# Refining a minibinder against bacterial FAD synthase

The starting design is a 63-residue minibinder that lays its first strand alongside a strand of its target, a bacterial FAD synthase, and rests its second helix on the neighbouring surface. Every structure and binding outcome described here is computed, not measured.

Target sequence: MPKSIVTIGAFDGVHRGHQALMREIVQRGRLLNIPTVVYTFDPPPRAYFQNAHMLSSIHEKVRRLQALGLDHCIVAKFNEKYLKQTACQFMDELQQLNPVEIVVGKDFRFGKDRSGDVTLLKECFKVRIIEPIICSNGKVISSTRIRELVSRGENRQAFSLLGWPV

Starting design: DKKLLKLFEKSFKKLKKEEKDEDDEDDFLIFIELKRDGTRYYELYRKEFKSFMKLYKKFLENQ

The two are predicted to dock like this:
């Protein structure tokens, strides 16, 4: 990559909060003439560690990212081999993208034994922290809340927060 | 620019032959171009990523 704007996360379901972030990243990429990259995981880390229900297949996630106008997507297989990658190896991987900015959640961890965090990323990259999006009822839009709504049979509200056709 | 894409894909195939490692079968990632008219997928062992990105950067610069 000559240059990039990179965002990293599970983005399970690509819900309305994710979409707001992605649209802002796409708009900035176009203004600066810089490619956008979404670095994501299959399965999502929460599904791997906690057997959490996935809100979207990997194919659905990629199609949703395409629809939002992102330029590139990297899907890393999330498994035992990924978990053995050192924090330095992950950061070397990110260097190949030449990011002008990396956008992540405040609690993002990476590398063997969760040795990498946002503080370590800031040693090599310009980092922006994702801000939660609050819906009209005052609650945060999150994949966890959407999974909870699905588990209770509140599918109409879950789909409203997801923002994609079923 | 189909000629440039063909040259890039030829170089990618050469990279895969030279750096193939069956022990990395579970250590891979997929690089995806998200185009309006379709997507292009490149399956990579993680060790191939640096070499792939060098080729891809050159491809982008020549477009």
């Amino acid at each position: 990559m000559p240059k990039s704007i990179v965002t990293i996360g599970a983005f399970d379901g690509v819900h309305r909060g994710h979409q707001a972030l992605m649209r802002e990243i796409v708009q900035r990429g176009r203004l600066l003439n810089i490619p956008t990259v979404v670095y994501t995981f299959d399965p999502p880390p929460r599904a791997y560690f906690q057997n959490a229900h996935m809100l979207s297949s990997i194919h659905e996630k990629v199609r949703r990212l395409q629809a939002l106008g992102l330029d590139h997507c990297i899907v890393a297989k999330f498994n035992e081999k990924y978990l053995k990658q050192t924090a330095c190896q992950f950061m070397d991987e990110l260097q190949q993208l030449n990011p002008v900015e990396i956008v992540v959640g405040k609690d993002f961890r990476f590398g063997k034994d969760r040795s990498g965090d946002v503080t370590l990323l800031k040693e090599c990259f310009k980092v922006r922290i994702i801000e939660p999006i609050i819906c009209s009822n005052g609650k945060v839009i999150s994949s966890t809340r959407i999974r909870e709504l699905v588990s209770r049979g509140e599918n109409r509200q879950a789909f409203s927060l997801l923002g994609w056709p079923v | 620019d189909k000629k440039l894409l063909k040259l890039f894909e030829k170089s990618f195939k050469k990279l895969k032959k030279e750096e193939k490692d069956e022990d990395d079968e579970d250590d891979f990632l997929i690089f995806i171009e998200l185009k309006r008219d379709g997507t292009r997928y490149y399956e990579l062992y993680r060790k191939e990523f640096k070499s792939f990105m060098k080729l891809y950067k050159k491809f982008l610069e020549n477009q």

Binder Phe28, Ile30, Ile32 and Leu34 form backbone hydrogen bonds with target Lys77, Val75, Cys73 and Asp71, respectively. The binder's second helix covers target Met1, His72, Ile74, Glu93, Gln96 and Leu97, while an acidic binder loop lies near target Lys77 and Lys81.

Each design is compared with the parent sequence, the best so far, which is initially the starting design. Mutations are always in the binder.

## 1. Positions 29, 30 and 49

If the binder undergoes Leu29 to Phe, Ile30 to Leu and Phe49 to Lys, its complex is predicted to form less readily. Lys49 makes a salt bridge with target Glu93 but gives up the ring's packing against Ile74, Gln96 and Leu97. Residue 29 also leaves target Ile74, for Ala76, while Leu30 keeps its backbone bond. The new charge pair probably cannot repay the lost hydrophobic cover.

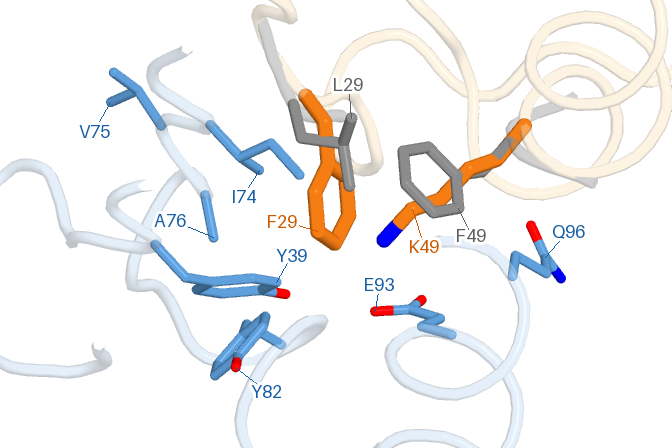
Leu29 to Phe and Phe49 to Lys near target Ile74, Ala76 and Glu93, with old side chains gray, new ones orange and target residues blue. Here and below, any dashes link polar atoms that lie close in one sampled model; the text goes by what most predictions agree on, which may be fewer bonds.

## 2. Positions 29, 38 and 46

The binder is changed by Leu29 to Ser, Gly38 to Ala and Arg46 to His. What follows for predicted binding is severe impairment. Small, polar Ser29 only grazes target Ile74, and Ala38 makes no lasting contact. His46 hydrogen-bonds to target Gln85 and Glu93 but lacks arginine's salt bridge. The acidic loop also loses bonds to target Lys77 and Lys81, so several losses may add up.

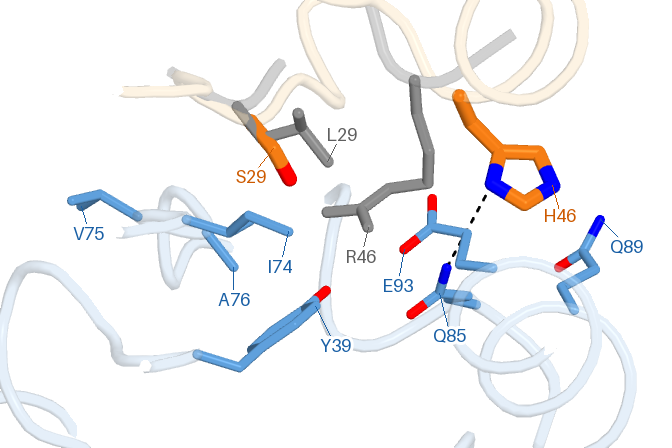
Arg46 to His and Leu29 to Ser, with target Ile74, Gln85 and Glu93.

## 3. Positions 34, 46 and 50

With Leu34 to Ile, Arg46 to Ala and Lys50 to Ser, the modelled complex seems far more loosely bound. The binder shifts, and none of the new residues holds on to the target. Leu34 had nestled among target Leu65, Gln66 and residues 70 to 73, while the two long basic side chains had reached Gln85, Glu93 and Gln96. Isoleucine branches closer to the backbone than leucine and may fit poorly, though its effect is not isolated.

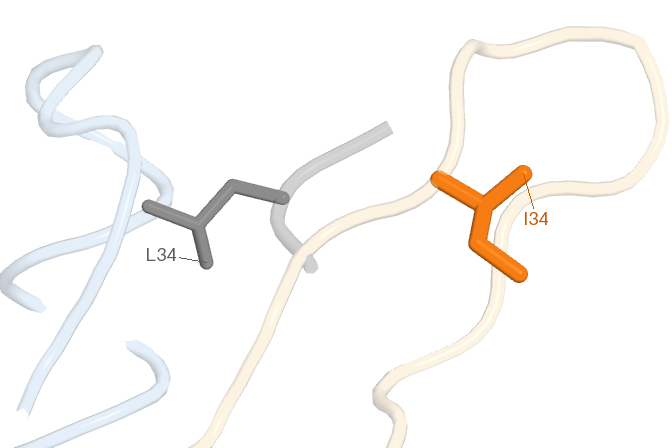
Leu34 to Ile, with the old binder laid onto the new pose and no target residue close enough to draw.

## 4. Positions 28, 33 and 56

Here's what Phe28 to Asn, Glu33 to Ala and Tyr56 to Arg do to this binder: they sharply lower predicted affinity. No reliable binding arrangement emerges, so only the old contacts can guide us. Phe28 lay against target Lys77, Glu33 against His72, and Tyr56 touched Met1 and hydrogen-bonded to His72. Removing both aromatic rings may leave too little packing.

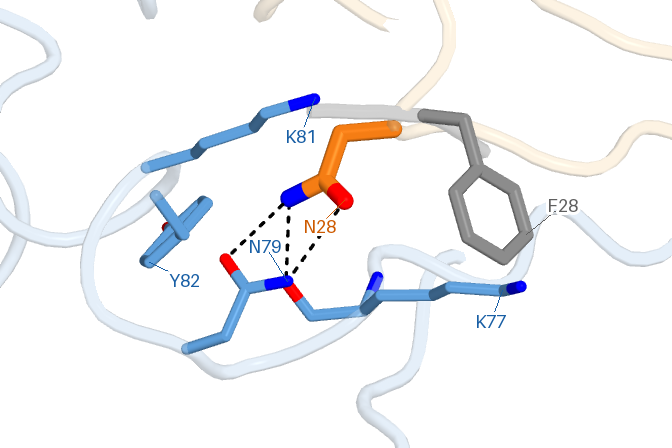
Phe28 to Asn, with target Lys77, Asn79, Lys81 and Tyr82.

## 5. Positions 23, 33 and 57

If the binder undergoes Asp23 to Glu, Glu33 to Gly and Lys57 to Ala, its complex is expected to form about as readily. Residue 23 loses its backbone bond to target Lys81 and Gly33 only brushes His72, but Ala57 still touches Met1. Binder Thr39 gains a hydrogen bond to target Gln66. The three original side chains appear dispensable, although the parent sequence stays unchanged.

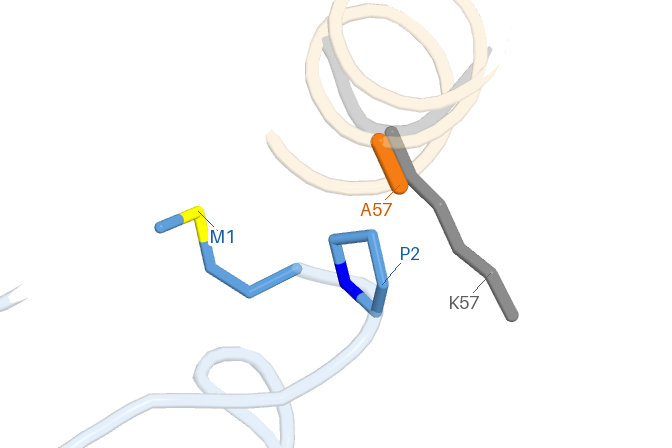
Lys57 to Ala beside target Met1 and Pro2.

## 6. Positions 34, 35 and 53

The binder is changed by Leu34 to Ala, Lys35 to Arg and Met53 to Asn. Predicted binding is greatly impaired, with no dependable placement on the target. Alanine is too short to fill Leu34's hollow, and polar asparagine is an unlikely substitute for Met53 against target Met1 and Leu97. Those losses plausibly outweigh the conservative swap at 35, whose backbone had bonded to target Gln66.

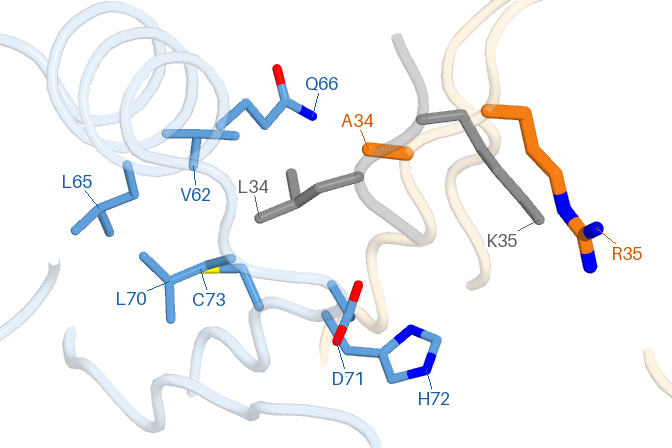
Leu34 to Ala and Lys35 to Arg, with target Leu65, Gln66 and Leu70 to Cys73.

## 7. Positions 26, 30 and 31

With Asp26 to Ser, Ile30 to Tyr and Phe31 to Gln, the predicted complex seems much more loosely bound. The strand slips by one residue: target Val75 now pairs with Gln31 instead of residue 30, and Tyr30 reaches Ala76 and Glu93. Phe31's packing on target Met1, His72 and Ile74 is gone, as is Asp26's salt bridge to Lys77. Backbone bonds alone seem insufficient when the side chains are out of register.

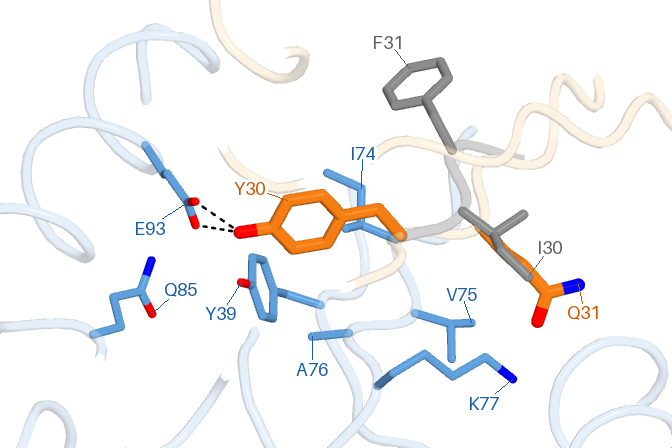
Ile30 to Tyr and Phe31 to Gln, with target Ile74, Val75, Ala76 and Glu93.

## 8. Positions 27, 34 and 35

Together, Asp27 to Asn, Leu34 to Phe and Lys35 to Asp keep predicted affinity roughly unchanged. Asn27 still leans on target Lys81. Phe34 occupies the same hollow as leucine, touching target Val62 instead of Leu65 and keeping the backbone bond to Asp71. Residue 35 lets go of target Gln66 as binder Thr39 bonds to it. The hollow appears to have room for a ring, but the starting design remains the parent sequence.

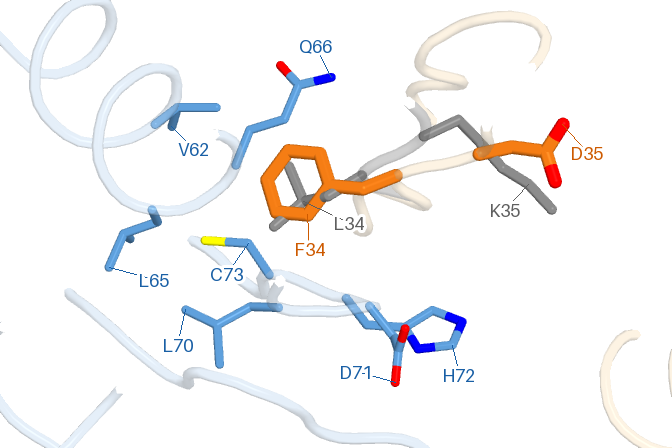
Leu34 to Phe and Lys35 to Asp, with target Val62, Gln66 and Leu70 to Cys73.

## 9. Positions 36, 39 and 49

If the binder undergoes Arg36 to Tyr, Thr39 to Gln and Phe49 to His, its complex is predicted to form far less readily. The model finds no convincing way to seat it. Arg36 and Thr39 only skimmed target Gln66, so suspicion falls on position 49, where a smaller, more polar ring would have to cover target Ile74 and Leu97.

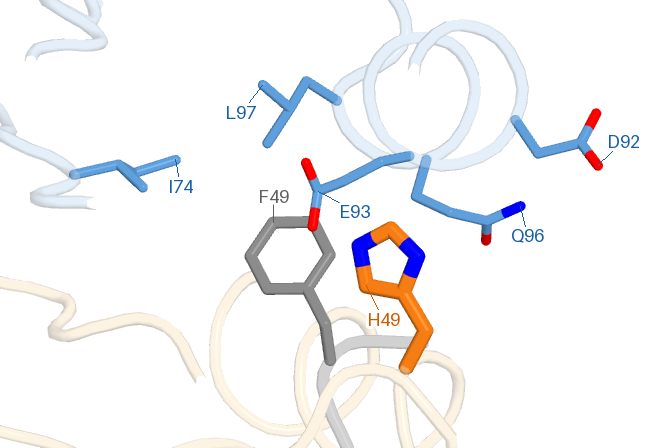
Phe49 to His, with target Ile74, Glu93, Gln96 and Leu97.

## 10. Positions 22, 28 and 34

The binder is changed by Glu22 to Pro, Phe28 to Glu and Leu34 to Phe. What follows for predicted binding is enhancement. Glu28 keeps the backbone bond to target Lys77 and replaces ring packing with a salt bridge to that lysine. Phe34 sits as in design 8, and binder Thr39 again takes over target Gln66 from residue 35. Pro22 stays off the target, though it may stiffen its loop.

Since Phe34 also appeared in a neutral design, the charge pair is an attractive but unproven explanation. All three mutations enter the parent sequence.

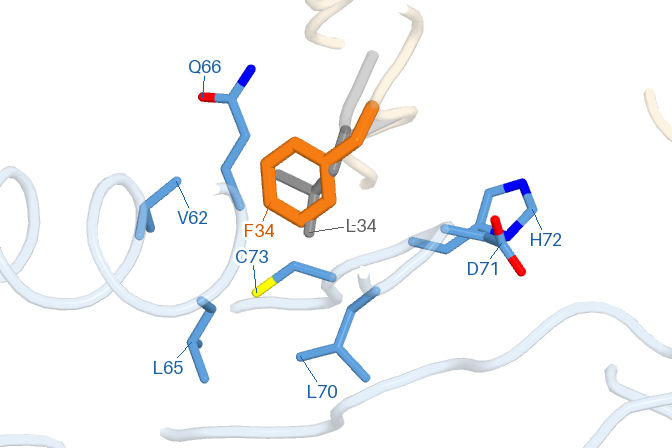
Leu34 to Phe among target Val62, Leu65, Gln66 and Leu70 to Cys73.

## 11. Positions 31, 49 and 60

With Phe31 to Tyr, Phe49 to Met and Leu60 to Ile, the modelled complex seems more loosely bound. Tyr31 hydrogen-bonds to target His72, but binder Tyr56 loses its own bond there, and residue 31 leaves target Met1. Met49 misses target Ile74, while residue 60 stays peripheral. The added hydroxyl seems merely to trade one bond for another as packing thins.

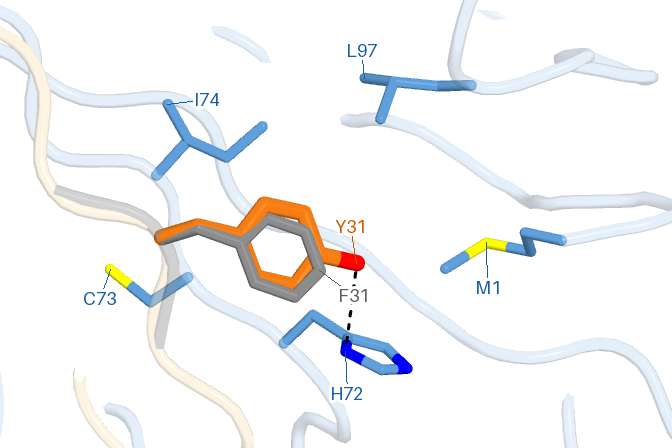
Phe31 to Tyr, with target Met1, His72 and Ile74.

## 12. Positions 28, 53 and 56

Here's what Glu28 to Trp, Met53 to Tyr and Tyr56 to Thr do: they greatly lower predicted affinity. Trp28 rests on target Lys77 without a salt bridge, and Thr56 is too short to reach His72. Tyr53 keeps methionine's partners, target Met1, Gln96 and Leu97. The starting design managed with a ring at 28, which makes the loss of Tyr56 a likely contributor.

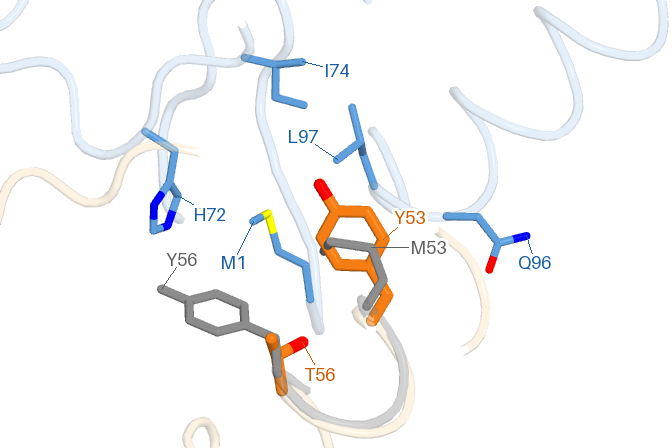
Met53 to Tyr and Tyr56 to Thr, with target Met1, His72, Gln96 and Leu97.

## 13. Positions 32, 34 and 56

If the binder undergoes Ile32 to Met, Phe34 to Leu and Tyr56 to Asp, its complex is expected to form much less readily. Met32 keeps target Val62 and Cys73 and adds Val75, while Leu34 recovers its original contacts. Asp56, however, abandons target His72, and binder Asp26 loses its salt bridge to Lys77. With the strand still paired, the missing tyrosine is again the main suspect.

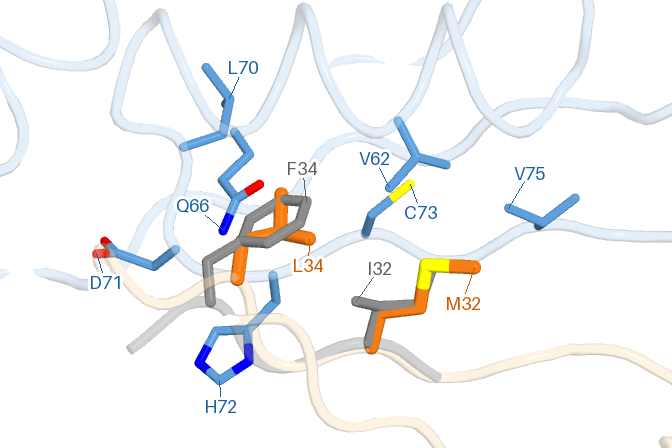
Phe34 to Leu and Ile32 to Met, with target Val62, Gln66, Cys73 and Val75.

## 14. Positions 12, 30 and 33

The binder is changed by Phe12 to Tyr, Ile30 to Thr and Glu33 to Met. Predicted binding is enhanced. Tyr12 lies off the interface, Thr30 keeps the backbone bond to target Val75, and Met33 touches His72 less than glutamate did. Like isoleucine, threonine is beta-branched and suits a strand.

The mutated residues' contacts do not explain the gain. Binder Glu28, Tyr56 and Leu60 newly pack against target Lys77, Met1 and Pro2, respectively, perhaps through subtle settling. This design becomes the parent sequence.

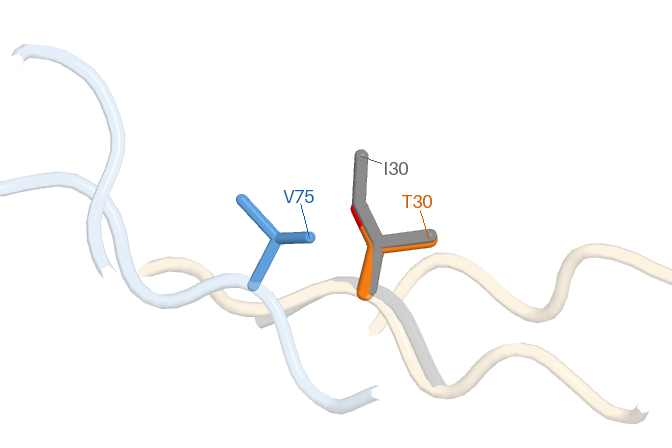
Ile30 to Thr beside target Val75.

## 15. Positions 2, 37 and 39

With Lys2 to Glu, Asp37 to Asn and Thr39 to Ile, the predicted complex seems about as tightly bound. Positions 2 and 37 have no lasting target contact before or after. Ile39 packs against target Gln66 where threonine hydrogen-bonded, suggesting that either interaction serves at this edge. The parent sequence is retained.

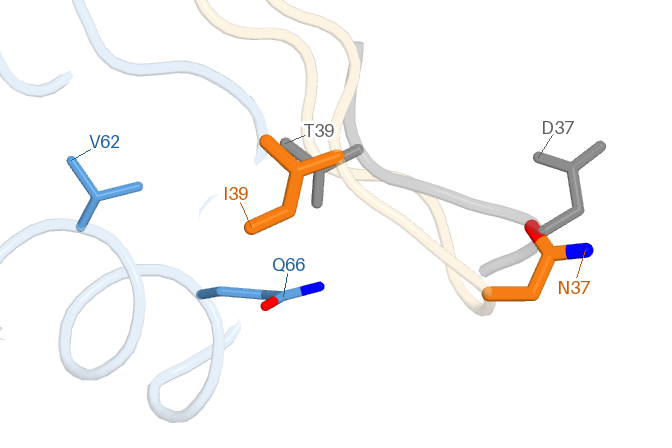
Thr39 to Ile and Asp37 to Asn, with target Val62 and Gln66.

## 16. Positions 28, 46 and 50

Together, Glu28 to Gln, Arg46 to Thr and Lys50 to Asn lower predicted affinity steeply. Neutral Gln28 gives up the salt bridge to target Lys77 and turns toward Asn79 and Lys81. Thr46 reaches neither target Gln85 nor Glu93, and Asn50 scarcely meets Gln96. A new salt bridge from binder Arg36 to target Asp71 apparently cannot make up for the two lost.

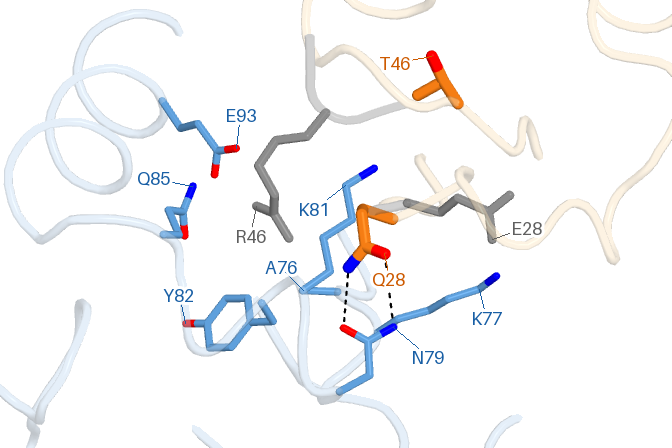
Glu28 to Gln and Arg46 to Thr, with target Lys77, Asn79, Gln85 and Glu93.

## 17. Positions 28, 35 and 46

If the binder undergoes Glu28 to Asp, Lys35 to His and Arg46 to Lys, its complex is predicted to form less readily. Shorter Asp28 keeps only the backbone bond to target Lys77. Lys46 still bonds to target Gln85 but misses Glu93, and residue 35 had little contact to lose. Both salt bridges vanish although the charges at 28 and 46 are conserved, so reach and geometry appear to matter too.

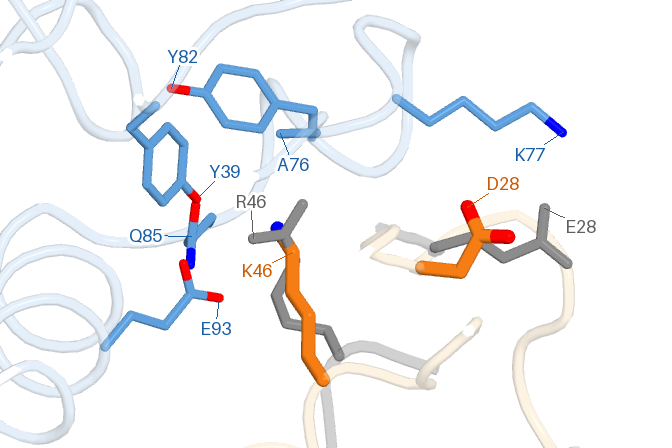
Arg46 to Lys and Glu28 to Asp, with target Lys77, Gln85 and Glu93.

## 18. Positions 24, 49 and 53

The binder is changed by Asp24 to Ile, Phe49 to Tyr and Met53 to His. What follows for predicted binding is heavy impairment, and no trustworthy complex appears. Asp24 had no stable target contact, whereas Phe49 and Met53 together covered target Ile74, Leu97 and Met1. Burying a hydroxyl and an imidazole against that greasy surface is probably costly.

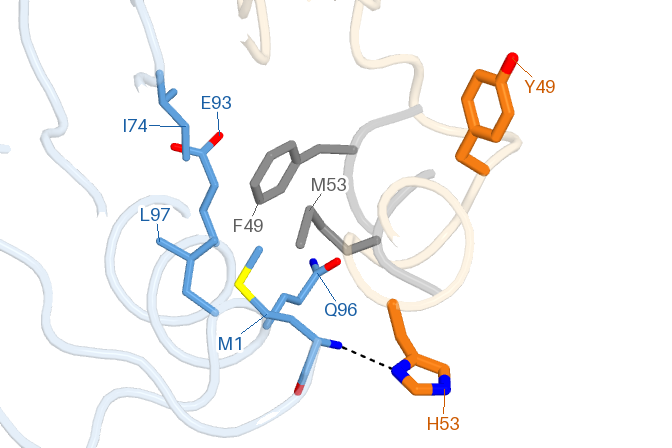
Met53 to His and Phe49 to Tyr, with target Met1, Ile74, Gln96 and Leu97.

## 19. Positions 27, 29 and 33

With Asp27 to Val, Leu29 to Lys and Met33 to His, the modelled complex seems far more loosely bound, and the binder's position becomes uncertain. Asp27 had rested on target Lys81, Leu29 on Ala76, and Met33 only lightly on Asp71 and His72. Lys29 may put a charge where hydrophobic packing is needed, while Val27 removes an acid from beside the target's lysines.

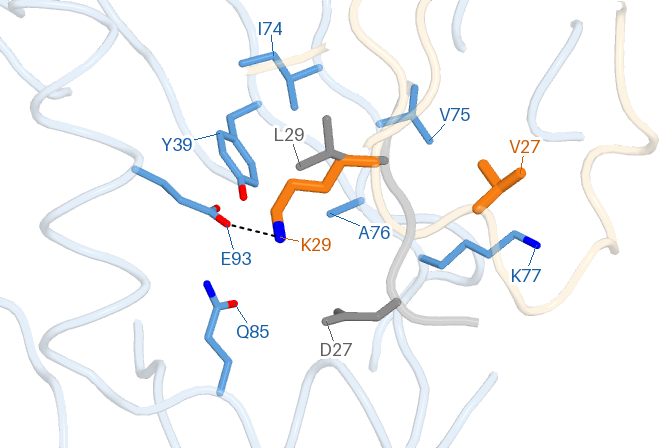
Leu29 to Lys and Asp27 to Val, with target Ile74, Ala76 and Lys77.

## The resulting binder

Design 14 is the best overall, with a confidently modelled interface and better predicted binding than the start. It carries Phe12 to Tyr, Glu22 to Pro, Phe28 to Glu, Ile30 to Thr, Glu33 to Met and Leu34 to Phe.

Final sequence: DKKLLKLFEKSYKKLKKEEKDPDDEDDELTFIMFKRDGTRYYELYRKEFKSFMKLYKKFLENQ

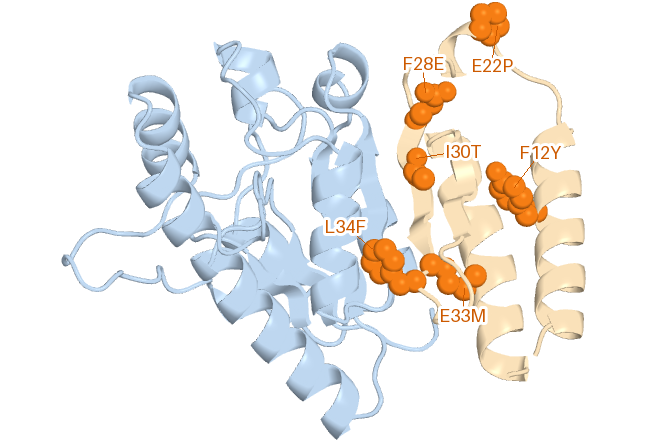
The whole final complex, with the target pale blue, the binder pale orange and side chains that differ from the start as orange spheres.

## What this target wants

Because mutations came in groups, preferences at single positions are inferences. The predictions favor a binder strand held in register against target residues 71 to 77, with beta-branched Ile or Thr at binder position 30, Ile at 32, and Leu or Phe at 34 to fill the hollow by target Gln66 and Leu70.

They also favor hydrophobic cover over target Met1, Ile74, Ala76 and Leu97, supplied by binder Leu29, Phe31, Phe49 and Met53, with Tyr56 packing against and hydrogen-bonding to target His72. At the rim, long charged side chains do best: binder Glu28 for target Lys77, and Arg46 for target Gln85 and Glu93. Binder positions 23, 35, 39 and 57 appear more forgiving.

The predictions argue against adding polar groups to the hydrophobic patch, shrinking residue 34, replacing Tyr56, or shortening the salt-bridging side chains, even when their charge is preserved.